Engineer: Which surface of the target, a bacterial arsenate reductase, does this 68-residue minibinder cover?

The target sequence is: MAVTLWHNPRCSKSRQTLALLQDRGIAVTVRDYQKQPPSMIELQDVLRKLGQPASTLLRWKDSDLPKNASENDILAALAANPKLIERPAVITDTAARIGRPPEAVLEIV

The starting binder is: DYYYYYYLYFYLNLYYYLYLLLNGDDNIEVDDEDDAFYARLAREVLRDGREGYRRAYYRYYERWRRHR

The two are predicted to dock like this:
């Protein structure tokens, strides 16, 4: 099973999630998503795997989007500025979870 | 178990910031409440040694208790 972590080493939740996965013996591909931004297609794929609205992937406190922004507006913002993407995200072939708390990712691995 | 992760997260995050500060890395722009907290703990340890460490551990215990 392929497991990818969208990682920000400056984020404690991201560090904790990586450590948790490694402690469980799970092989993890670490993606520095701010240096290698996800494409629109990758973002749409992650949102489908999350099964949640795009608002769940948006860091609202860093965004200037209005609360009633459309799904397309949020998606475009995430694609244009990877700093707006909530981290960590753990993605498998079939599912995704945000590691807040880190233990939530254990649901899919 | 909970004891293992309690210590793992404390050491993981405290040593991350101790490493940055000791190597003179000025890129300590924290944009998350938890990371601001860990950075503050690391600075106290560097400033006050053993006493700083005791306070950091106590503050971590209180934060862990509130966020269980």
């Amino acid at each position: 099973m392929a497991v990818t972590l969208w990682h920000n080493p400056r984020c404690s939740k991201s560090r904790q999630t990586l450590a948790l996965l490694q402690d469980r013996g799970i092989a993890v591909t670490v993606r520095d998503y701010q240096k290698q931004p996800p494409s629109m297609i990758e973002l749409q794929d992650v949102l489908r795997k999350l099964g949640q609205p795009a608002s769940t992937l948006l860091r609202w406190k860093d965004s200037d989007l209005p609360k009633n922004a459309s799904e397309n507006d949020i998606l475009a913002a995430l694609a244009a500025n990877p700093k707006l993407i909530e981290r960590p995200a753990v993605i498998t072939d079939t599912a995704a979870r945000i590691g807040r708390p880190p233990e939530a990712v254990l649901e899919i691995v | 178990d909970y004891y293992y992760y309690y210590y793992l997260y404390f050491y993981l995050n405290l040593y991350y910031y101790l490493y940055l500060l000791l190597n003179g890395d000025d890129n300590i722009e924290v944009d998350d409440e938890d990371d601001a907290f860990y950075a503050r703990l690391a600075r106290e340890v560097l400033r006050d040694g053993r006493e700083g460490y005791r306070r950091a551990y106590y503050r971590y215990y209180e934060r862990w208790r509130r966020h269980r």

Analyst: It covers a helical face running from the target's Ser12 to Arg24, the preceding loop, and nearby residues including Arg87 and Glu103. The binder uses two helices and the acidic loop between them. All structures and binding effects here are computed, not measured.

Engineer: What does p.Tyr5Leu do in the binder's first helix?

Analyst: It is predicted to be tolerated, with no clear change. Tyrosine rests against the target's Leu20 and hydrogen-bonds to Asp23 and Arg24, whereas leucine touches Glu103. Those bonds seem dispensable, but the parent sequence stays.

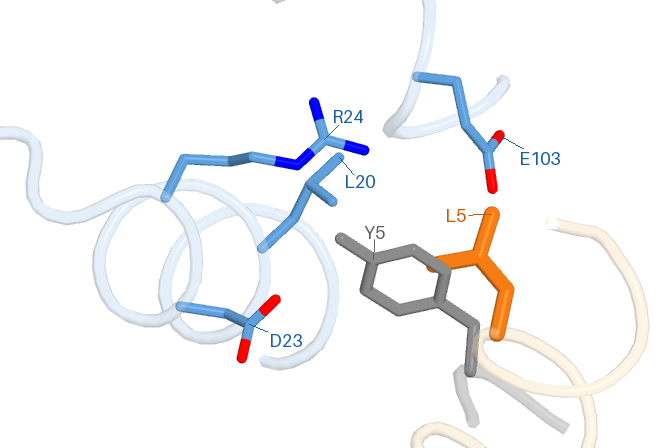
Position of p.Tyr5Leu near target Leu20, Asp23, Arg24 and Glu103, with the old side chain gray, the new one orange and target residues blue. In every panel, a dashed line is a polar contact in that particular model; the discussion ignores those that don't recur across predictions.

Engineer: And p.Tyr17Val, further along that helix?

Analyst: That is a predicted loss. Tyrosine only grazes the target's Arg10 and Arg15, and valine makes no lasting contact. The backbone hydrogen bond from binder Asp31 to target Arg59 also disappears, so the cost may be indirect.

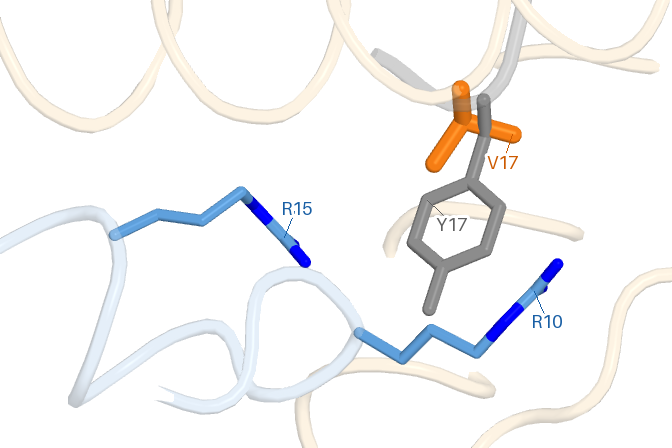
Close-up of p.Tyr17Val with target Arg10 and Arg15.

Engineer: How does p.Tyr9Ala fare?

Analyst: It underperforms in silico. Alanine still touches the target's Gln16 but loses tyrosine's hydrogen bond to Glu103. Binder Asn13 gains contacts with target Ser12 and Gln16, apparently too little to compensate.

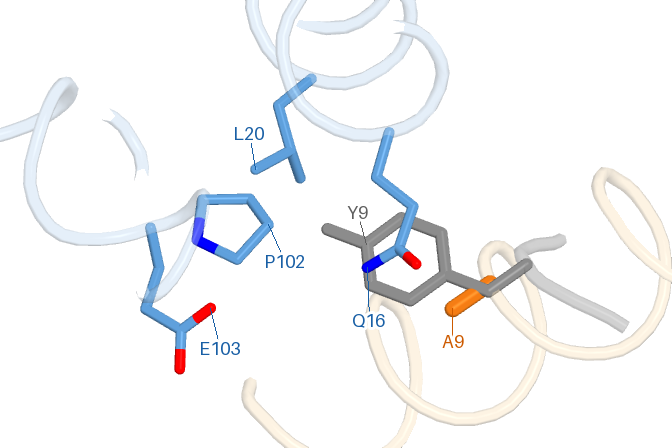
Close-up of p.Tyr9Ala with target Gln16, Leu20, Pro102 and Glu103.

Engineer: What about p.Tyr9Asp?

Analyst: The predicted loss is large, and the binder has no reliable placement. Aspartate removes the ring and may put negative charge near the target's Glu103, a likely repulsion.

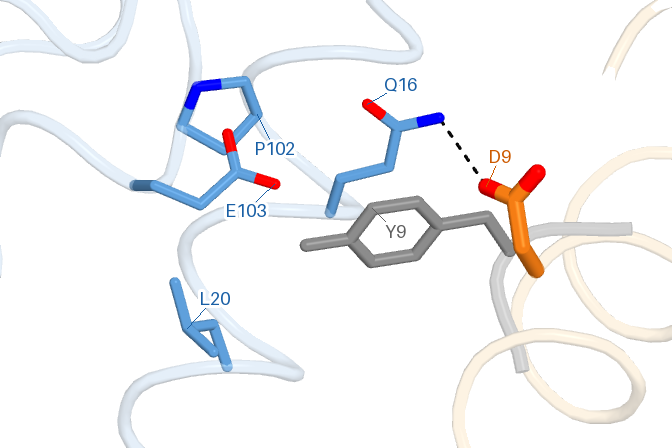
Target Gln16, Leu20, Pro102 and Glu103 around p.Tyr9Asp.

Engineer: What happens with p.Asp35Pro, in the second helix?

Analyst: It is predicted to be severely damaging, leaving the binding mode uncertain. Aspartate lies against the target's Cys11 and Ser12, hydrogen-bonds to Ser12's backbone and side chain, and forms a salt bridge with Arg15. Proline lacks that charge and may also distort the helix.

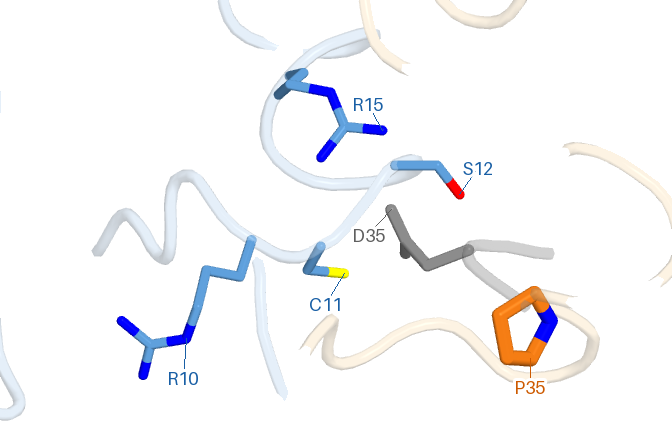
Close-up of p.Asp35Pro with target Arg10, Cys11, Ser12 and Arg15.

Engineer: And p.Tyr9Gly?

Analyst: This design shows a predicted loss. Glycine scarcely reaches the target's Gln16 and cannot bond to Glu103. Binder Asn13 gains contact with target Ser12, but binder Tyr5 and Asp31 lose hydrogen bonds to Arg24 and Arg59. Removing the ring plausibly loosens the wider fit.

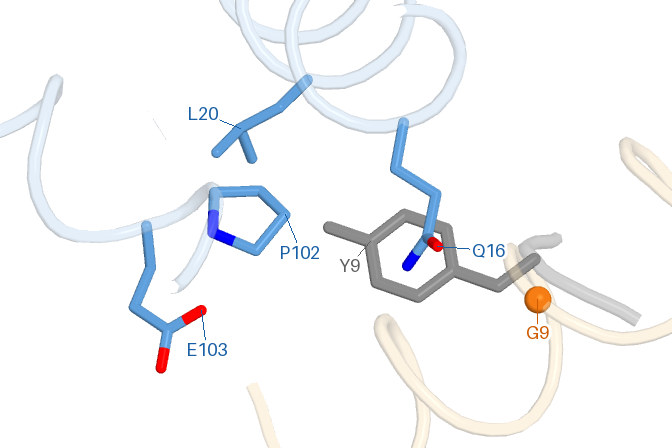
The p.Tyr9Gly site beside target Gln16, Leu20, Pro102 and Glu103.

Engineer: How does p.Asp34Phe do in the second helix?

Analyst: It underperforms badly in silico, with no dependable arrangement of the complex. Aspartate forms a salt bridge with the target's Lys13, which a bulky, uncharged ring cannot replace.

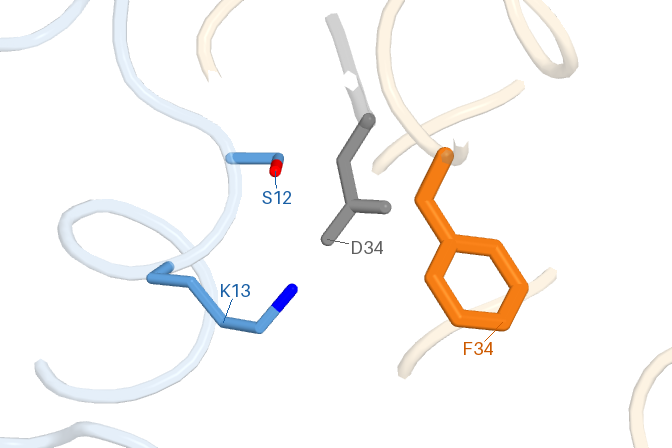
Close-up of p.Asp34Phe with target Ser12 and Lys13.

Engineer: What about p.Tyr9His + p.Tyr16Phe?

Analyst: Together they give a large predicted loss and no trustworthy placement. Histidine may be too short to reach the target's Glu103, and phenylalanine lacks the hydroxyl that bonds to the backbone of target Pro9. Neither can be blamed alone.

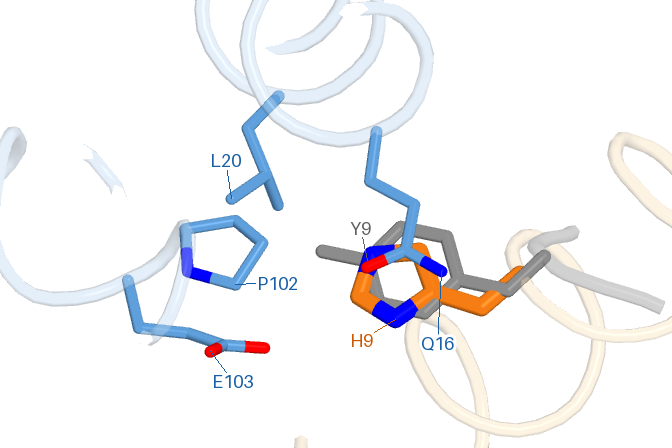
The p.Tyr9His substitution with target Gln16, Leu20, Pro102 and Glu103.

Engineer: What does p.Leu8Arg do in the first helix?

Analyst: It is predicted to be advantageous and becomes the parent sequence. Leucine only brushes the target's Ala19, while the longer, positive arginine forms a salt bridge with Asp23, the likely source of the gain. Binder Tyr4 also gains contact with target Leu20, although Tyr5 loses its bond to Arg24.

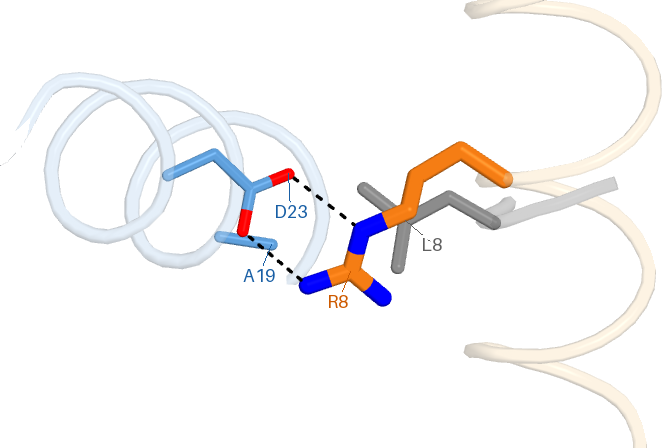
Close-up of p.Leu8Arg with target Ala19 and Asp23.

Engineer: And p.Leu12Phe, one turn along?

Analyst: A large loss is predicted, and the binder's position becomes uncertain. Leucine nestles against the target's Arg15, Gln16 and Ala19, where a rigid ring may be too bulky.

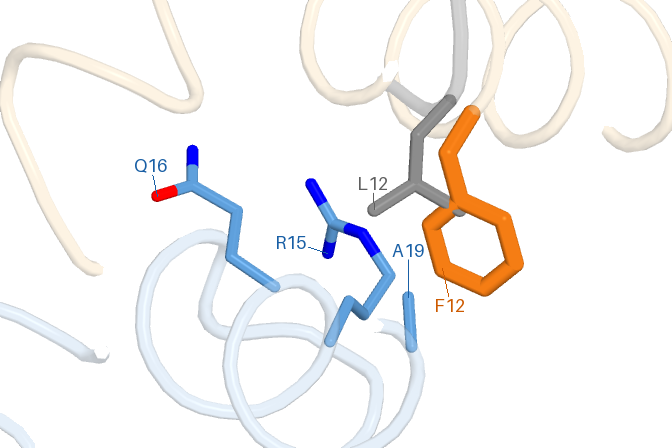
Target Arg15, Gln16 and Ala19 around p.Leu12Phe.

Engineer: How does p.Asp31Glu fare in the loop?

Analyst: It outperforms the parent sequence in silico and is carried forward. Aspartate pairs with the target's Arg87. Glutamate keeps that salt bridge, adds another with Arg10, and hydrogen-bonds to Asn8 and, through its backbone, to Lys61. Its extra reach seems to suit this basic patch, even though binder Asp32 loses its salt bridge with target Arg100.

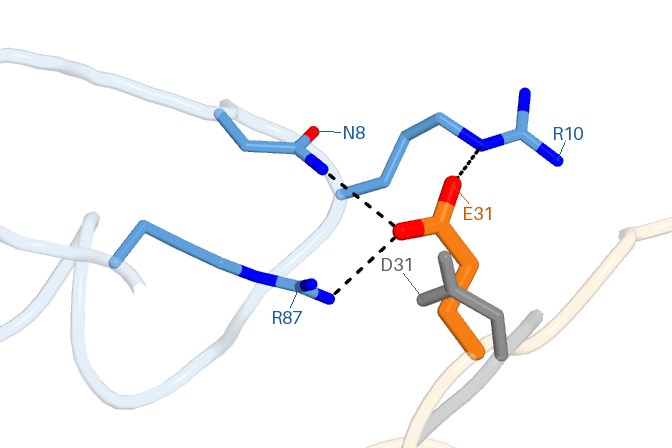
Close-up of p.Asp31Glu with target Asn8, Arg10 and Arg87.

Engineer: What about p.Tyr16Trp?

Analyst: It is predicted to be damaging. Tryptophan lies against the target's Pro9 and Arg15 but gives up tyrosine's hydrogen bond to the Pro9 backbone. A larger ring apparently cannot make up for it.

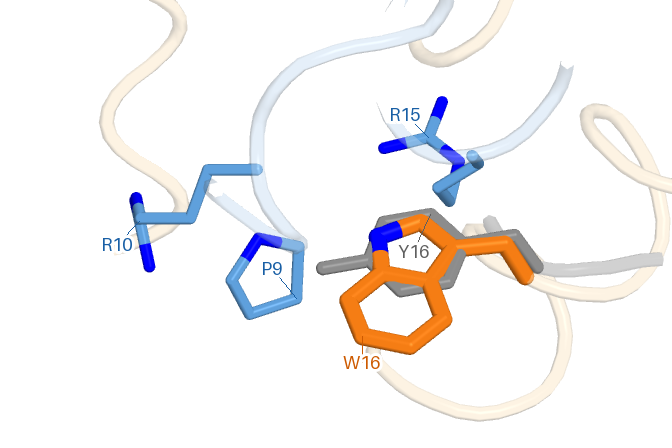
The p.Tyr16Trp site beside target Pro9, Arg10 and Arg15.

Engineer: And p.Tyr38Leu, in the second helix?

Analyst: The result is a predicted loss. Tyrosine covers the target's Ser12, whereas leucine only skims Ser12 and Arg15. Binder Asn13 gains a hydrogen bond to target Gln16, but the ring's coverage seems to matter more.

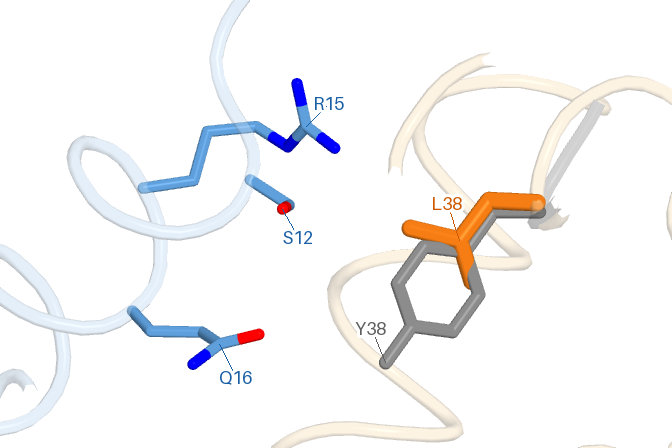
Close-up of p.Tyr38Leu with target Ser12, Arg15 and Gln16.

Engineer: What comes of p.Tyr6Phe + p.Leu12Val?

Analyst: The pair brings a predicted gain, and both enter the parent sequence. Neither ring at position 6 makes lasting target contact. Valine keeps leucine's contacts with target Arg15 and Gln16 but leaves Ala19. Binder Arg8 now lies against target Ala19 and Asp23, and Tyr9 against Leu20. The smaller valine may let the helix settle closer, though neither substitution can be credited separately.

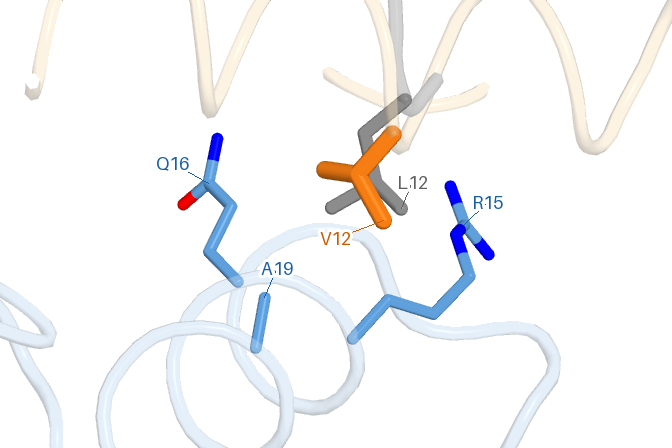
The p.Leu12Val substitution with target Arg15, Gln16 and Ala19.

Engineer: How about p.Val12Ile + p.Asp35Lys?

Analyst: That design underperforms sharply in silico, with no credible placement. Isoleucine adds bulk beside the target's Arg15 and Gln16, and lysine reverses the charge that pairs with Arg15. Repulsion is plausible, but the two effects cannot be separated.

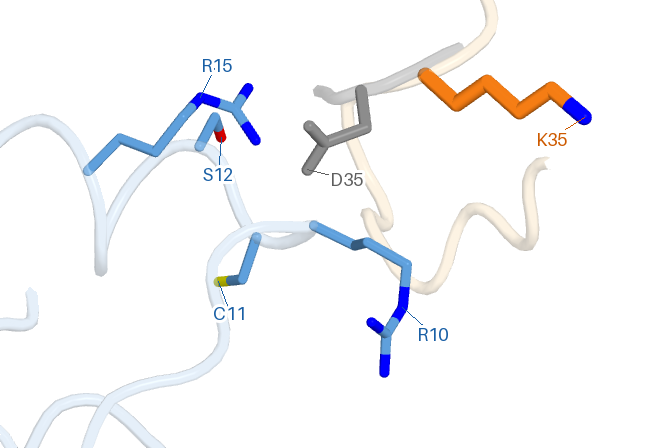
Close-up of p.Asp35Lys with target Arg10, Cys11, Ser12 and Arg15.

Engineer: And p.Tyr9Phe + p.Tyr16Arg?

Analyst: They are predicted to be very damaging together. Phenylalanine retains the target's Gln16, Leu20 and Pro102 but loses Glu103. Arginine keeps the bond to the backbone of target Pro9, yet brings positive charge close to Arg15. Binder Arg8 also loses contact with target Ala19. Either substitution, or both, could be responsible.

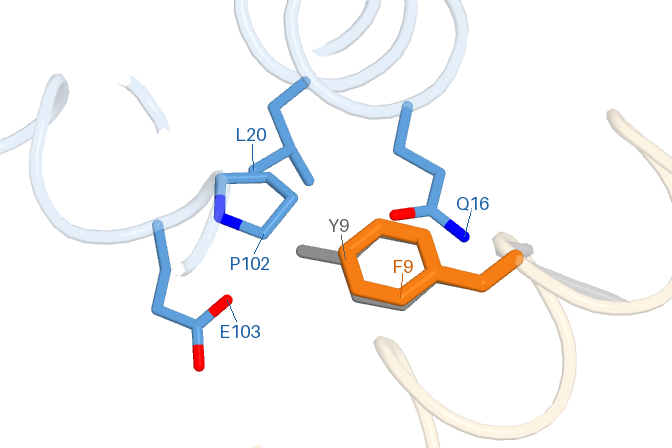
The p.Tyr9Phe substitution with target Gln16, Leu20, Pro102 and Glu103.

Engineer: Which design is best overall?

Analyst: The one carrying p.Tyr6Phe + p.Leu8Arg + p.Leu12Val + p.Asp31Glu, which shows a large predicted gain over the start and a confidently modelled interface.

Its sequence is: DYYYYFYRYFYVNLYYYLYLLLNGDDNIEVEDEDDAFYARLAREVLRDGREGYRRAYYRYYERWRRHR

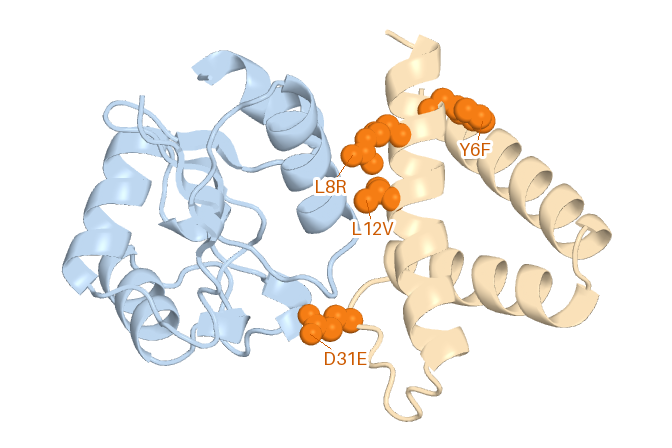
The whole final complex, with the target pale blue, the binder pale orange and side chains that differ from the start as orange spheres.

Engineer: What does this target want from a binder?

Analyst: The predictions favor acidic residues facing its basic patch: binder Glu31 at target Arg10 and Arg87, Asp32 at Arg59, Lys61 and Arg87, Asp34 at Lys13, and Asp35 at Ser12 and Arg15. Opposite the target's Asp23, they favor arginine at binder position 8.

They also favor tyrosines at binder positions 9 and 16, hydrogen-bonding to target Glu103 and the Pro9 backbone, and at 38, covering Ser12. Position 12 suits a modest aliphatic side chain, while position 5 tolerates leucine. They argue against shrinking Tyr9, Tyr17 or Tyr38, putting a ring at 12 or tryptophan at 16, removing the acids at 34 and 35, and, more tentatively, placing positive charge beside the target's Arg15.